# A minibinder at the strand edge of methylmalonyl-CoA mutase

A tyrosine sat at the centre of this site on bacterial methylmalonyl-CoA mutase, on an exposed β-strand flanked by helices bearing arginine and lysine.

Target sequence: MSLEGKRILIAKPGLDGHDVGAKVIALALRDAGADVIYTGLRKSPDYIARVAVDEDVDAVGLSMLSGSHNEIVSETLLQLKELDASDIKIFVGGTIPKDDHAGLIAAGVSGIYTSDMAITDVLKEIELELRNA

Starting binder: SEQRDVMYVLLLVEMPDGGVQEFDARFTAPATDENFAAFLELERRLEAVMPGEVITAEELEAGIEVIEDFMRRYDIPLENYEELIELFEEAQ

Modelled complex:
């Protein structure tokens, strides 16, 4: 089990109240050994960043099903930078257009995971990204 | 060494002076299927009695009842419960 000792915040920052994907990934991360912090629905990027710092997380997973994903990710990255916490990694999940993937990676996202990926593959990629360099 | 889940519930409470006061209700429990399901149930129940972004003192009272029932039912304490009660008293 490779996520033991990792702390991961799961958040749904958009206006969408659907949380099935966020619950699935939270359970999977917990089963893989991570401590999971859950902030609930429709929380702002500045609140998410504050909780991430206060809980000393290794990563934040943003679960998004709306078209505001670029703005939400950019604001979350900015808020983490303002808190001197750019070492916290950001993963993005949900319905993210392929045309936006390169821009999100260039902005600082560590991984983008869509619903067509097997959850075991998502977990492996998260684990690899969180290993010490 | 013990794996734990953490749940945050953010309360934005309308005060008599027209301001809004923030309160973070933080819960932590051993990471079990039962406790995780209990956290999801808490979220659903709180959203039902406090559906708006900014809540009234009346809605806060209802939310406190839900939180108190949750703490008793699942034996999961709210770490800053006394501060929540003080906030309610100030919001009235």
């Amino acid at each position: 089990m490779s996520l033991e000792g990792k702390r991961i915040l799961i958040a749904k920052p958009g206006l969408d109240g659907h949380d099935v994907g966020a619950k699935v990934i939270a359970l999977a991360l917990r089963d893989a050994g991570a401590d999971v912090i859950y902030t609930g629905l429709r929380k702002s990027p500045d609140y998410i960043a504050r909780v991430a710092v206060d809980e000393d997380v290794d990563a934040v997973g943003l679960s998004m099903l709306s078209g505001s994903h670029n703005e939400i990710v950019s604001e979350t990255l900015l808020q983490l930078k303002e808190l001197d916490a750019s070492d916290i990694k950001i993963f993005v999940g949900g319905t993210i257009p392929k045309d936006d993937h390169a821009g999100l990676i260039a902005a600082g996202v560590s991984g983008i995971y869509t619903s067509d990926m097997a959850i075991t593959d998502v977990l492996k990629e998260i684990e690899l990204e969180l290993r010490n360099a | 060494s013990e794996q734990r889940d953490v749940m945050y519930v953010l309360l934005l409470v309308e005060m008599p002076d027209g301001g809004v006061q923030e309160f973070d209700a933080r819960f932590t429990a051993p990471a079990t299927d039962e406790n995780f399901a209990a956290f999801l149930e808490l979220e659903r129940r709180l959203e039902a009695v406090m559906p708006g972004e900014v809540i009234t003192a009346e809605e806060l009272e209802a939310g406190i009842e839900v939180i108190e029932d949750f703490m008793r039912r699942y034996d999961i304490p709210l770490e800053n419960y006394e501060e929540l009660i003080e906030l309610f008293e100030e919001a009235q």

The binder's first strand paired with the target strand carrying that residue, Tyr38. Its second strand faced target Tyr47 and Arg50, and its first helix lay against target Lys23 to Arg30. All structures and binding effects here were computed and would need experimental confirmation. Each variant was built on the baseline, the best design up to that point.

## The first helix and second strand

A31P/E43T was predicted to be neutral, leaving the baseline unchanged. In the binder's loop, Pro31 rested against target Arg30 as alanine had. On the helix, Thr43 shed the glutamate's proximity to acidic target Asp19 but also its hydrogen bond to the Leu41 backbone, packing against Gly40 and Leu41 instead. These effects may have cancelled.

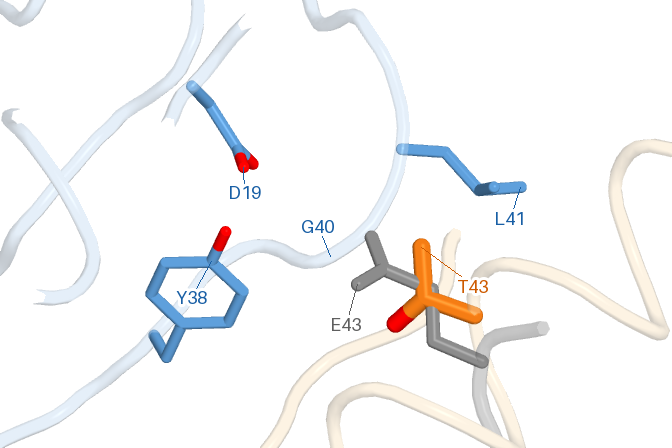
E43T near target Asp19, Tyr38, Gly40 and Leu41, with the old side chain gray, the new one orange and target residues blue. Throughout, dashed lines are the polar contacts of just the one model drawn; the text counts only contacts that most of the models share.

D24Q/D33Q ranked lower and was dropped. On the binder's second strand, Gln24 still touched target Tyr47 but lost the hydrogen bond to it and the salt bridge to Arg50. On the helix, binder Gln33 gave up a salt bridge to target Arg30. Losses at either position could have been responsible.

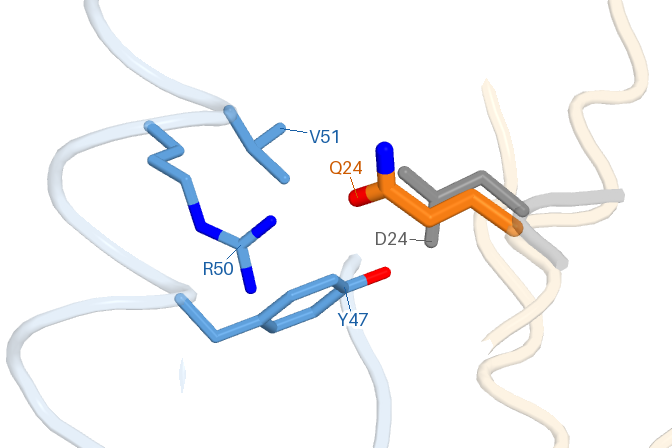
D24Q beside target Tyr47, Arg50 and Val51.

F36L/L40A was predicted to bind more weakly and was set aside. Binder Phe36 had covered target Ala26 and Leu27, whereas leucine met Leu27 and Tyr38. Binder Ala40 no longer reached target Lys23. Shrinking both helix residues probably left less nonpolar surface buried.

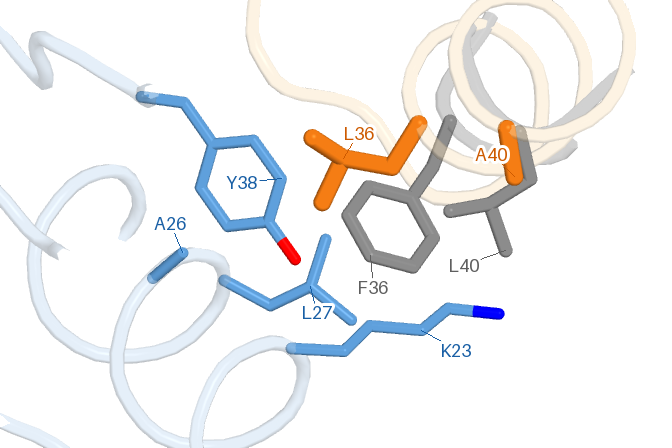
F36L/L40A near target Lys23, Ala26, Leu27 and Tyr38, with the old binder laid onto the new pose.

With E22D/F36L, the modelled interaction got weaker, so the baseline stood. Binder Asp22, on the second strand, retained the salt bridge to target Arg50, while binder Leu36 now lay against target Lys23, Ala26 and Tyr38. The substitution shared with the previous variant suggested that a broad ring suited this helix face better than leucine, although F36L was never tested alone.

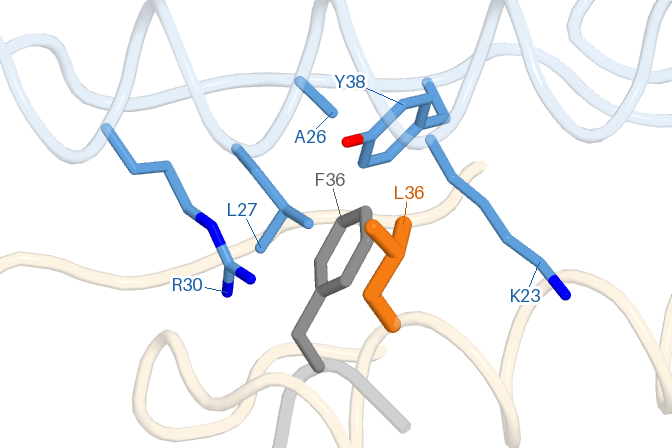
F36L among target Lys23, Ala26, Leu27, Arg30 and Tyr38.

## The paired strand and the polar contacts around it

Q3V/Y8F was predicted to bind far worse and was discarded. In the binder's N-terminal loop, Gln3 had hydrogen-bonded to the backbone of target Arg30, Gly33 and Ala34, which valine could only lean against. On the first strand, binder Phe8 kept its packing with target Ile37 and Val51 but lacked the hydroxyl that had bonded to Glu55. This variant could not separate the two effects.

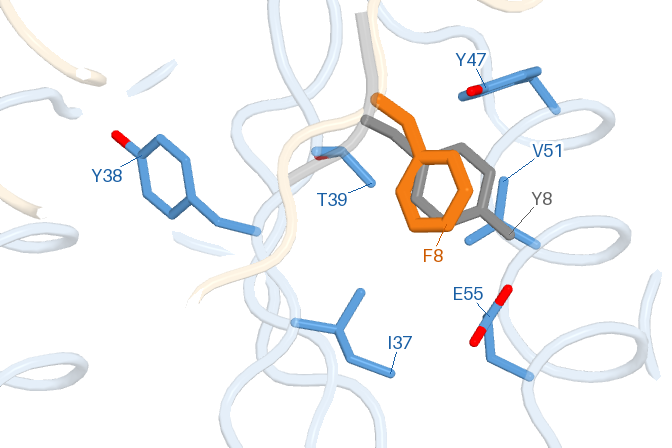
Y8F near target Ile37, Thr39, Val51 and Glu55.

D24N/A37D was predicted to bind more tightly and became the baseline. Binder Asn24 preserved the hydrogen bond and packing with target Tyr47 while giving up the Arg50 salt bridge. On the helix, where alanine had made no lasting contact, binder Asp37 paired with target Lys23. The new charge pair was a plausible source of the gain, and position 24 evidently could do without a charge.

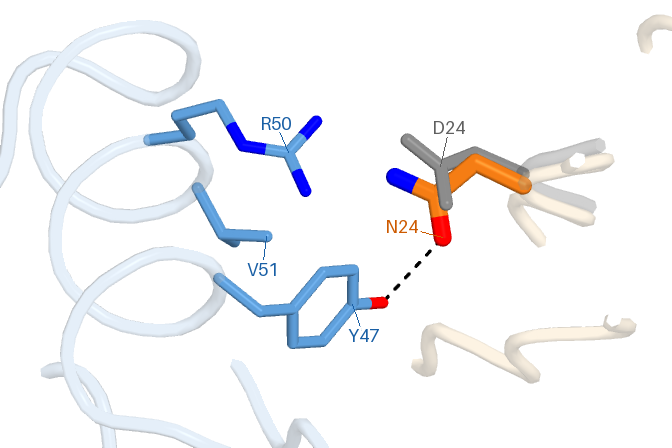
D24N beside target Tyr47, Arg50 and Val51.

T32I/E43D was predicted to be deleterious and was not kept. In the loop, binder Ile32 gained a backbone hydrogen bond to target Arg30. Binder Glu43 had by now been bonding to target Tyr38 and touching Gly40, and the shorter aspartate held only Leu41. Lost reach may have mattered, but threonine had been tolerated there earlier, so the loop substitution was also suspect.

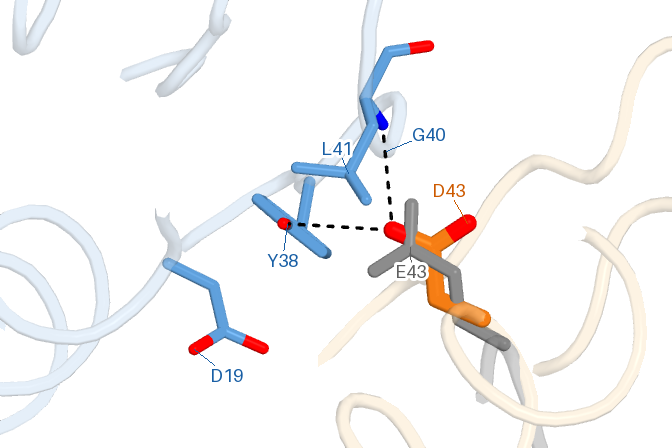
E43D near target Asp19, Tyr38, Gly40 and Leu41.

M7I/E47A ranked lower, and the baseline stayed. Binder Ile7, on the first strand, lay against target Tyr38 as methionine had. Binder Ala47 removed the helix's salt bridge to target Arg42, the more obvious explanation for the decline.

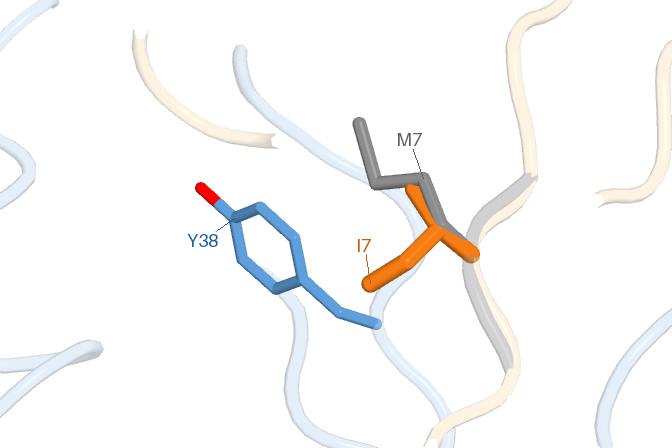
M7I against target Tyr38.

For Y8A/E47D, the modelled interaction got much weaker, and neither substitution was retained. Binder Ala8 maintained backbone pairing with target Tyr38 but left Ile37 and Val51 without the ring's cover, and binder Asn24 lost its hold on target Tyr47. Binder Asp47 did not preserve the Arg42 salt bridge despite its charge. Strand pairing apparently could not make up for these side-chain losses.

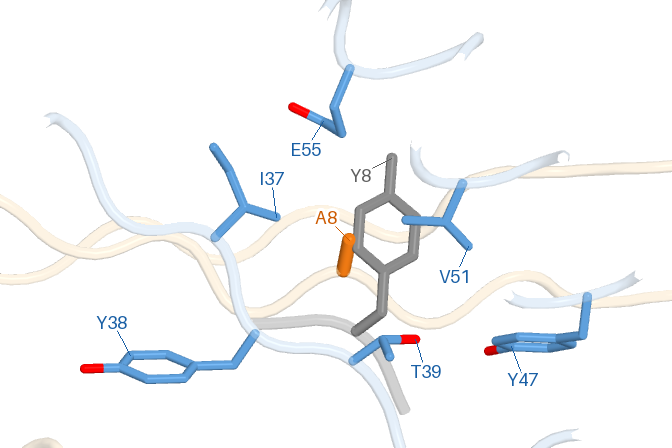
Y8A near target Ile37, Tyr47, Val51 and Glu55.

## The first strand and its neighbours

D5H/V6I was predicted to be beneficial, and both first-strand substitutions were carried forward. Binder Asp5 had only grazed target Arg30 and Val36, whereas histidine settled against Arg30. Binder Ile6 repeated valine's backbone bonds to target Val36 and Tyr38 and its packing on Ile37. A flat ring lying along the arginine may have helped, as may the extra carbon of isoleucine.

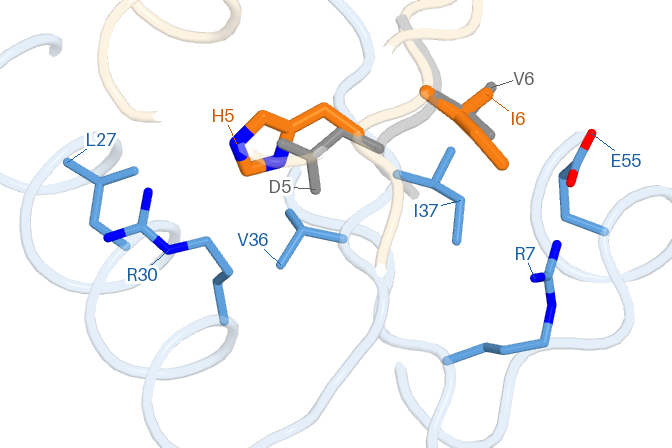
D5H/V6I near target Leu27, Arg30, Val36, Ile37 and Glu55.

R26Q/L40I was predicted to bind much more weakly and was dropped. Binder Arg26, on the second strand, had formed a salt bridge with target Glu55 despite sitting near Arg7, and glutamine scarcely reached Glu55. Binder Ile40 traded target Lys23 for Asp19, while binder Phe36 and Glu43 stopped packing against Tyr38. Both the lost charge pair and the altered helix fit could have contributed.

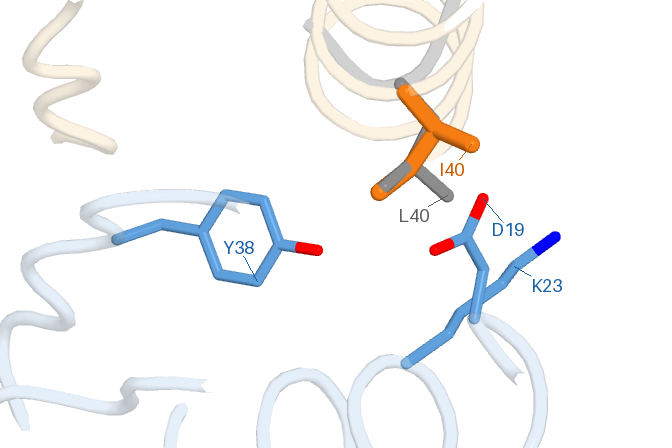
L40I near target Asp19, Lys23 and Tyr38.

Y8F/P51Q ranked about level with the baseline and was not adopted. Binder Phe8 again covered target Ile37 and Val51 without hydrogen-bonding to Glu55, and loop position 51 of the binder made no stable contact before or after. The hydroxyl thus looked dispensable, which pointed to Q3V in the earlier large decline, though the baselines differed.

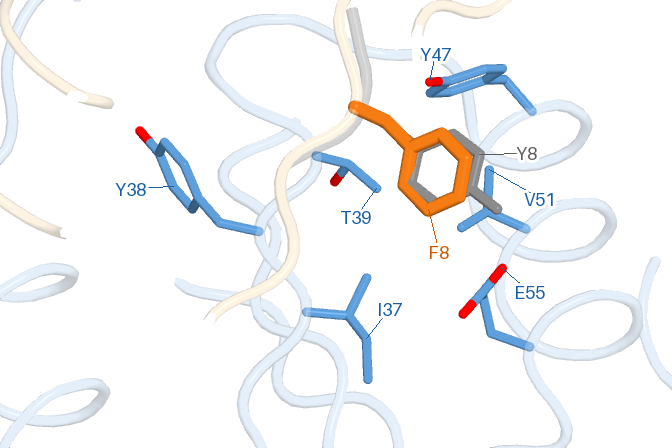
Y8F near target Ile37, Tyr38, Val51 and Glu55.

H5F/F23L was predicted to bind better and became the new baseline. Where histidine had met only target Arg30, binder Phe5 also covered Leu27 and Val36, and binder Phe36 relinquished Leu27. Binder position 23, on the second strand, stayed out of the interface. A more hydrophobic ring on this nonpolar patch was the likelier cause, though an indirect effect of Leu23 remained possible.

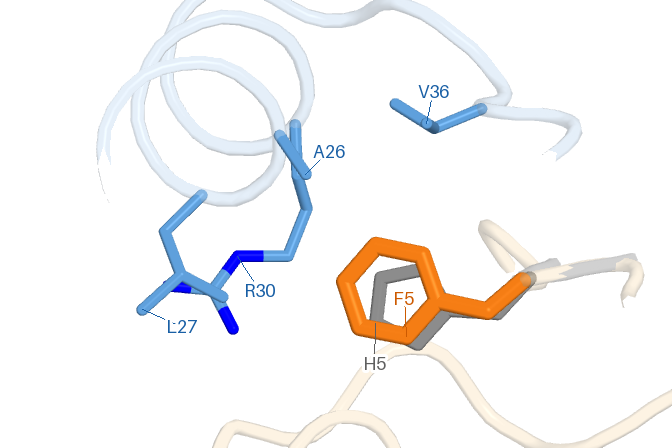
H5F among target Ala26, Leu27, Arg30 and Val36.

Q3E/R44W was predicted to bind about as well, so the baseline held. Binder Glu3 lost glutamine's hydrogen bonds to the target backbone and approached acidic target Glu4, yet still packed on Arg30, Gly33 and Ala34. Neither residue at binder helix position 44 engaged the target steadily. Those hydrogen bonds therefore seemed inessential, and the contacts left valine's apparent cost unexplained.

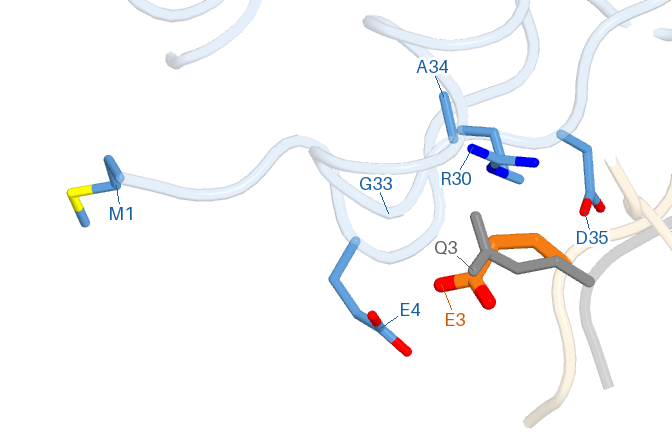
Q3E near target Glu4, Arg30, Gly33 and Ala34.

F5Q/L40I ranked far lower and was discarded. Binder Gln5 left target Leu27 and only brushed Arg30 and Val36. Binder Ile40 kept target Lys23 but lost Tyr38, as did binder Glu43. Both variants containing L40I had fallen sharply, hinting that β-branching fitted this helix position poorly, but each carried another plausible cause.

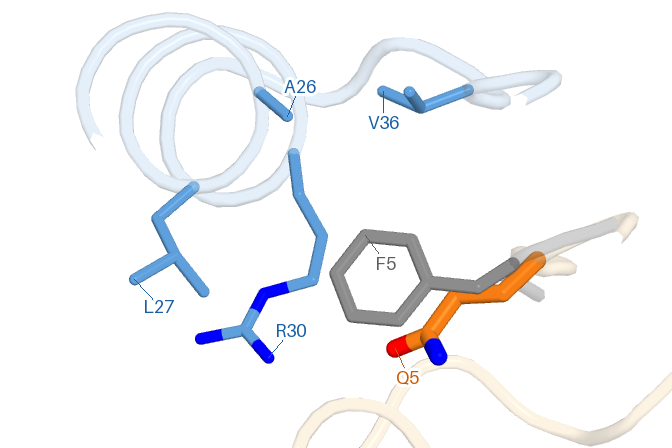
F5Q near target Ala26, Leu27, Arg30 and Val36.

M7F/N24Y was predicted to be neutral and was not carried forward. Binder Phe7 touched target Gly40 as well as Tyr38. Binder Tyr24 exchanged the hydrogen bond to target Tyr47 for one to Arg50 and packed against both, plus Val51. Losses elsewhere, including the backbone bond from binder Arg4 to target Asp35, may have offset the added surface.

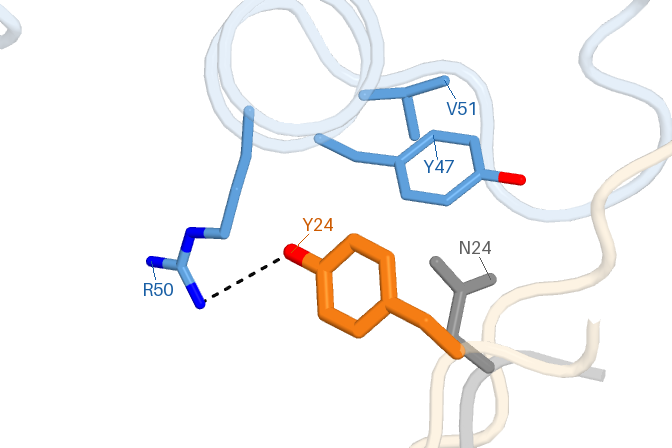
N24Y beside target Tyr47, Arg50 and Val51.

F5D/I6V was predicted to be strongly deleterious, and the baseline remained. It restored the starting residues: binder Asp5 hardly met target Arg30 or Val36 and missed Leu27, while binder Val6 kept its strand pairing but lost isoleucine's contact with Glu55. Together with F5Q, this suggested that the patch favored a ring over a polar side chain, even an acid beside the arginine.

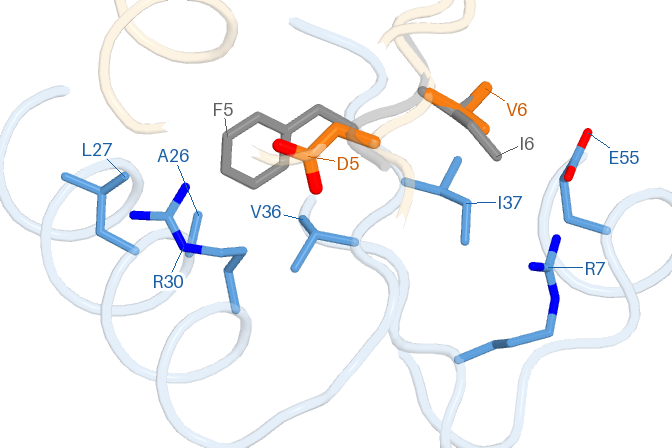
F5D/I6V near target Leu27, Arg30, Val36, Ile37 and Glu55.

## The whole interface

The best design carried D5F/V6I/F23L/D24N/A37D. It ranked far higher than the start, and its interface was predicted with confidence.

Final binder: SEQRFIMYVLLLVEMPDGGVQELNARFTAPATDENFDAFLELERRLEAVMPGEVITAEELEAGIEVIEDFMRRYDIPLENYEELIELFEEAQ

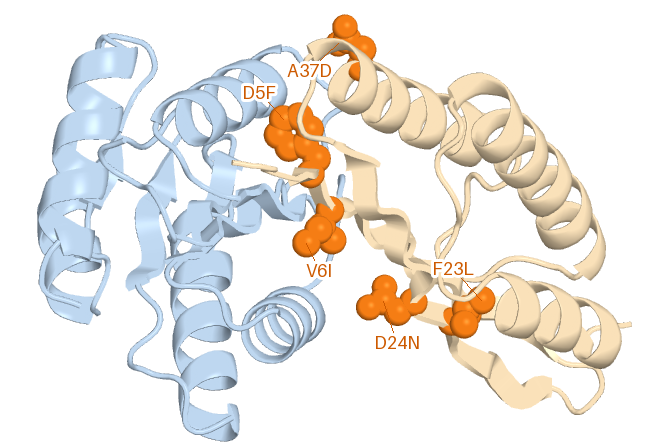
The final complex, with the target pale blue, the binder pale orange and side chains that differ from the start as orange spheres.

The predictions favored a binder strand paired with target Val36 and Tyr38 and furnished with large nonpolar side chains. Binder Phe5 covered target Leu27, Arg30 and Val36, binder Ile6 met target Ile37, and tyrosine or phenylalanine at position 8 covered target Ile37 and Val51. On the binder's helix, Phe36 and Leu40 were favored against target Lys23 and Tyr38.

Around this core, the better-ranked designs paired binder Asp33, Asp37, Glu47 and Arg26 with target Arg30, Lys23, Arg42 and Glu55, respectively. Binder Asn24 sufficed against target Tyr47, and added bulk at binder positions 7 and 24 brought no predicted gain.

Because substitutions came in pairs, the cautions remained inferences. The predictions argued against valine at binder position 3, aspartate or glutamine at 5, alanine at 8, leucine at 36, alanine or isoleucine at 40, shortening Glu47, and neutralizing Arg26 or Asp33.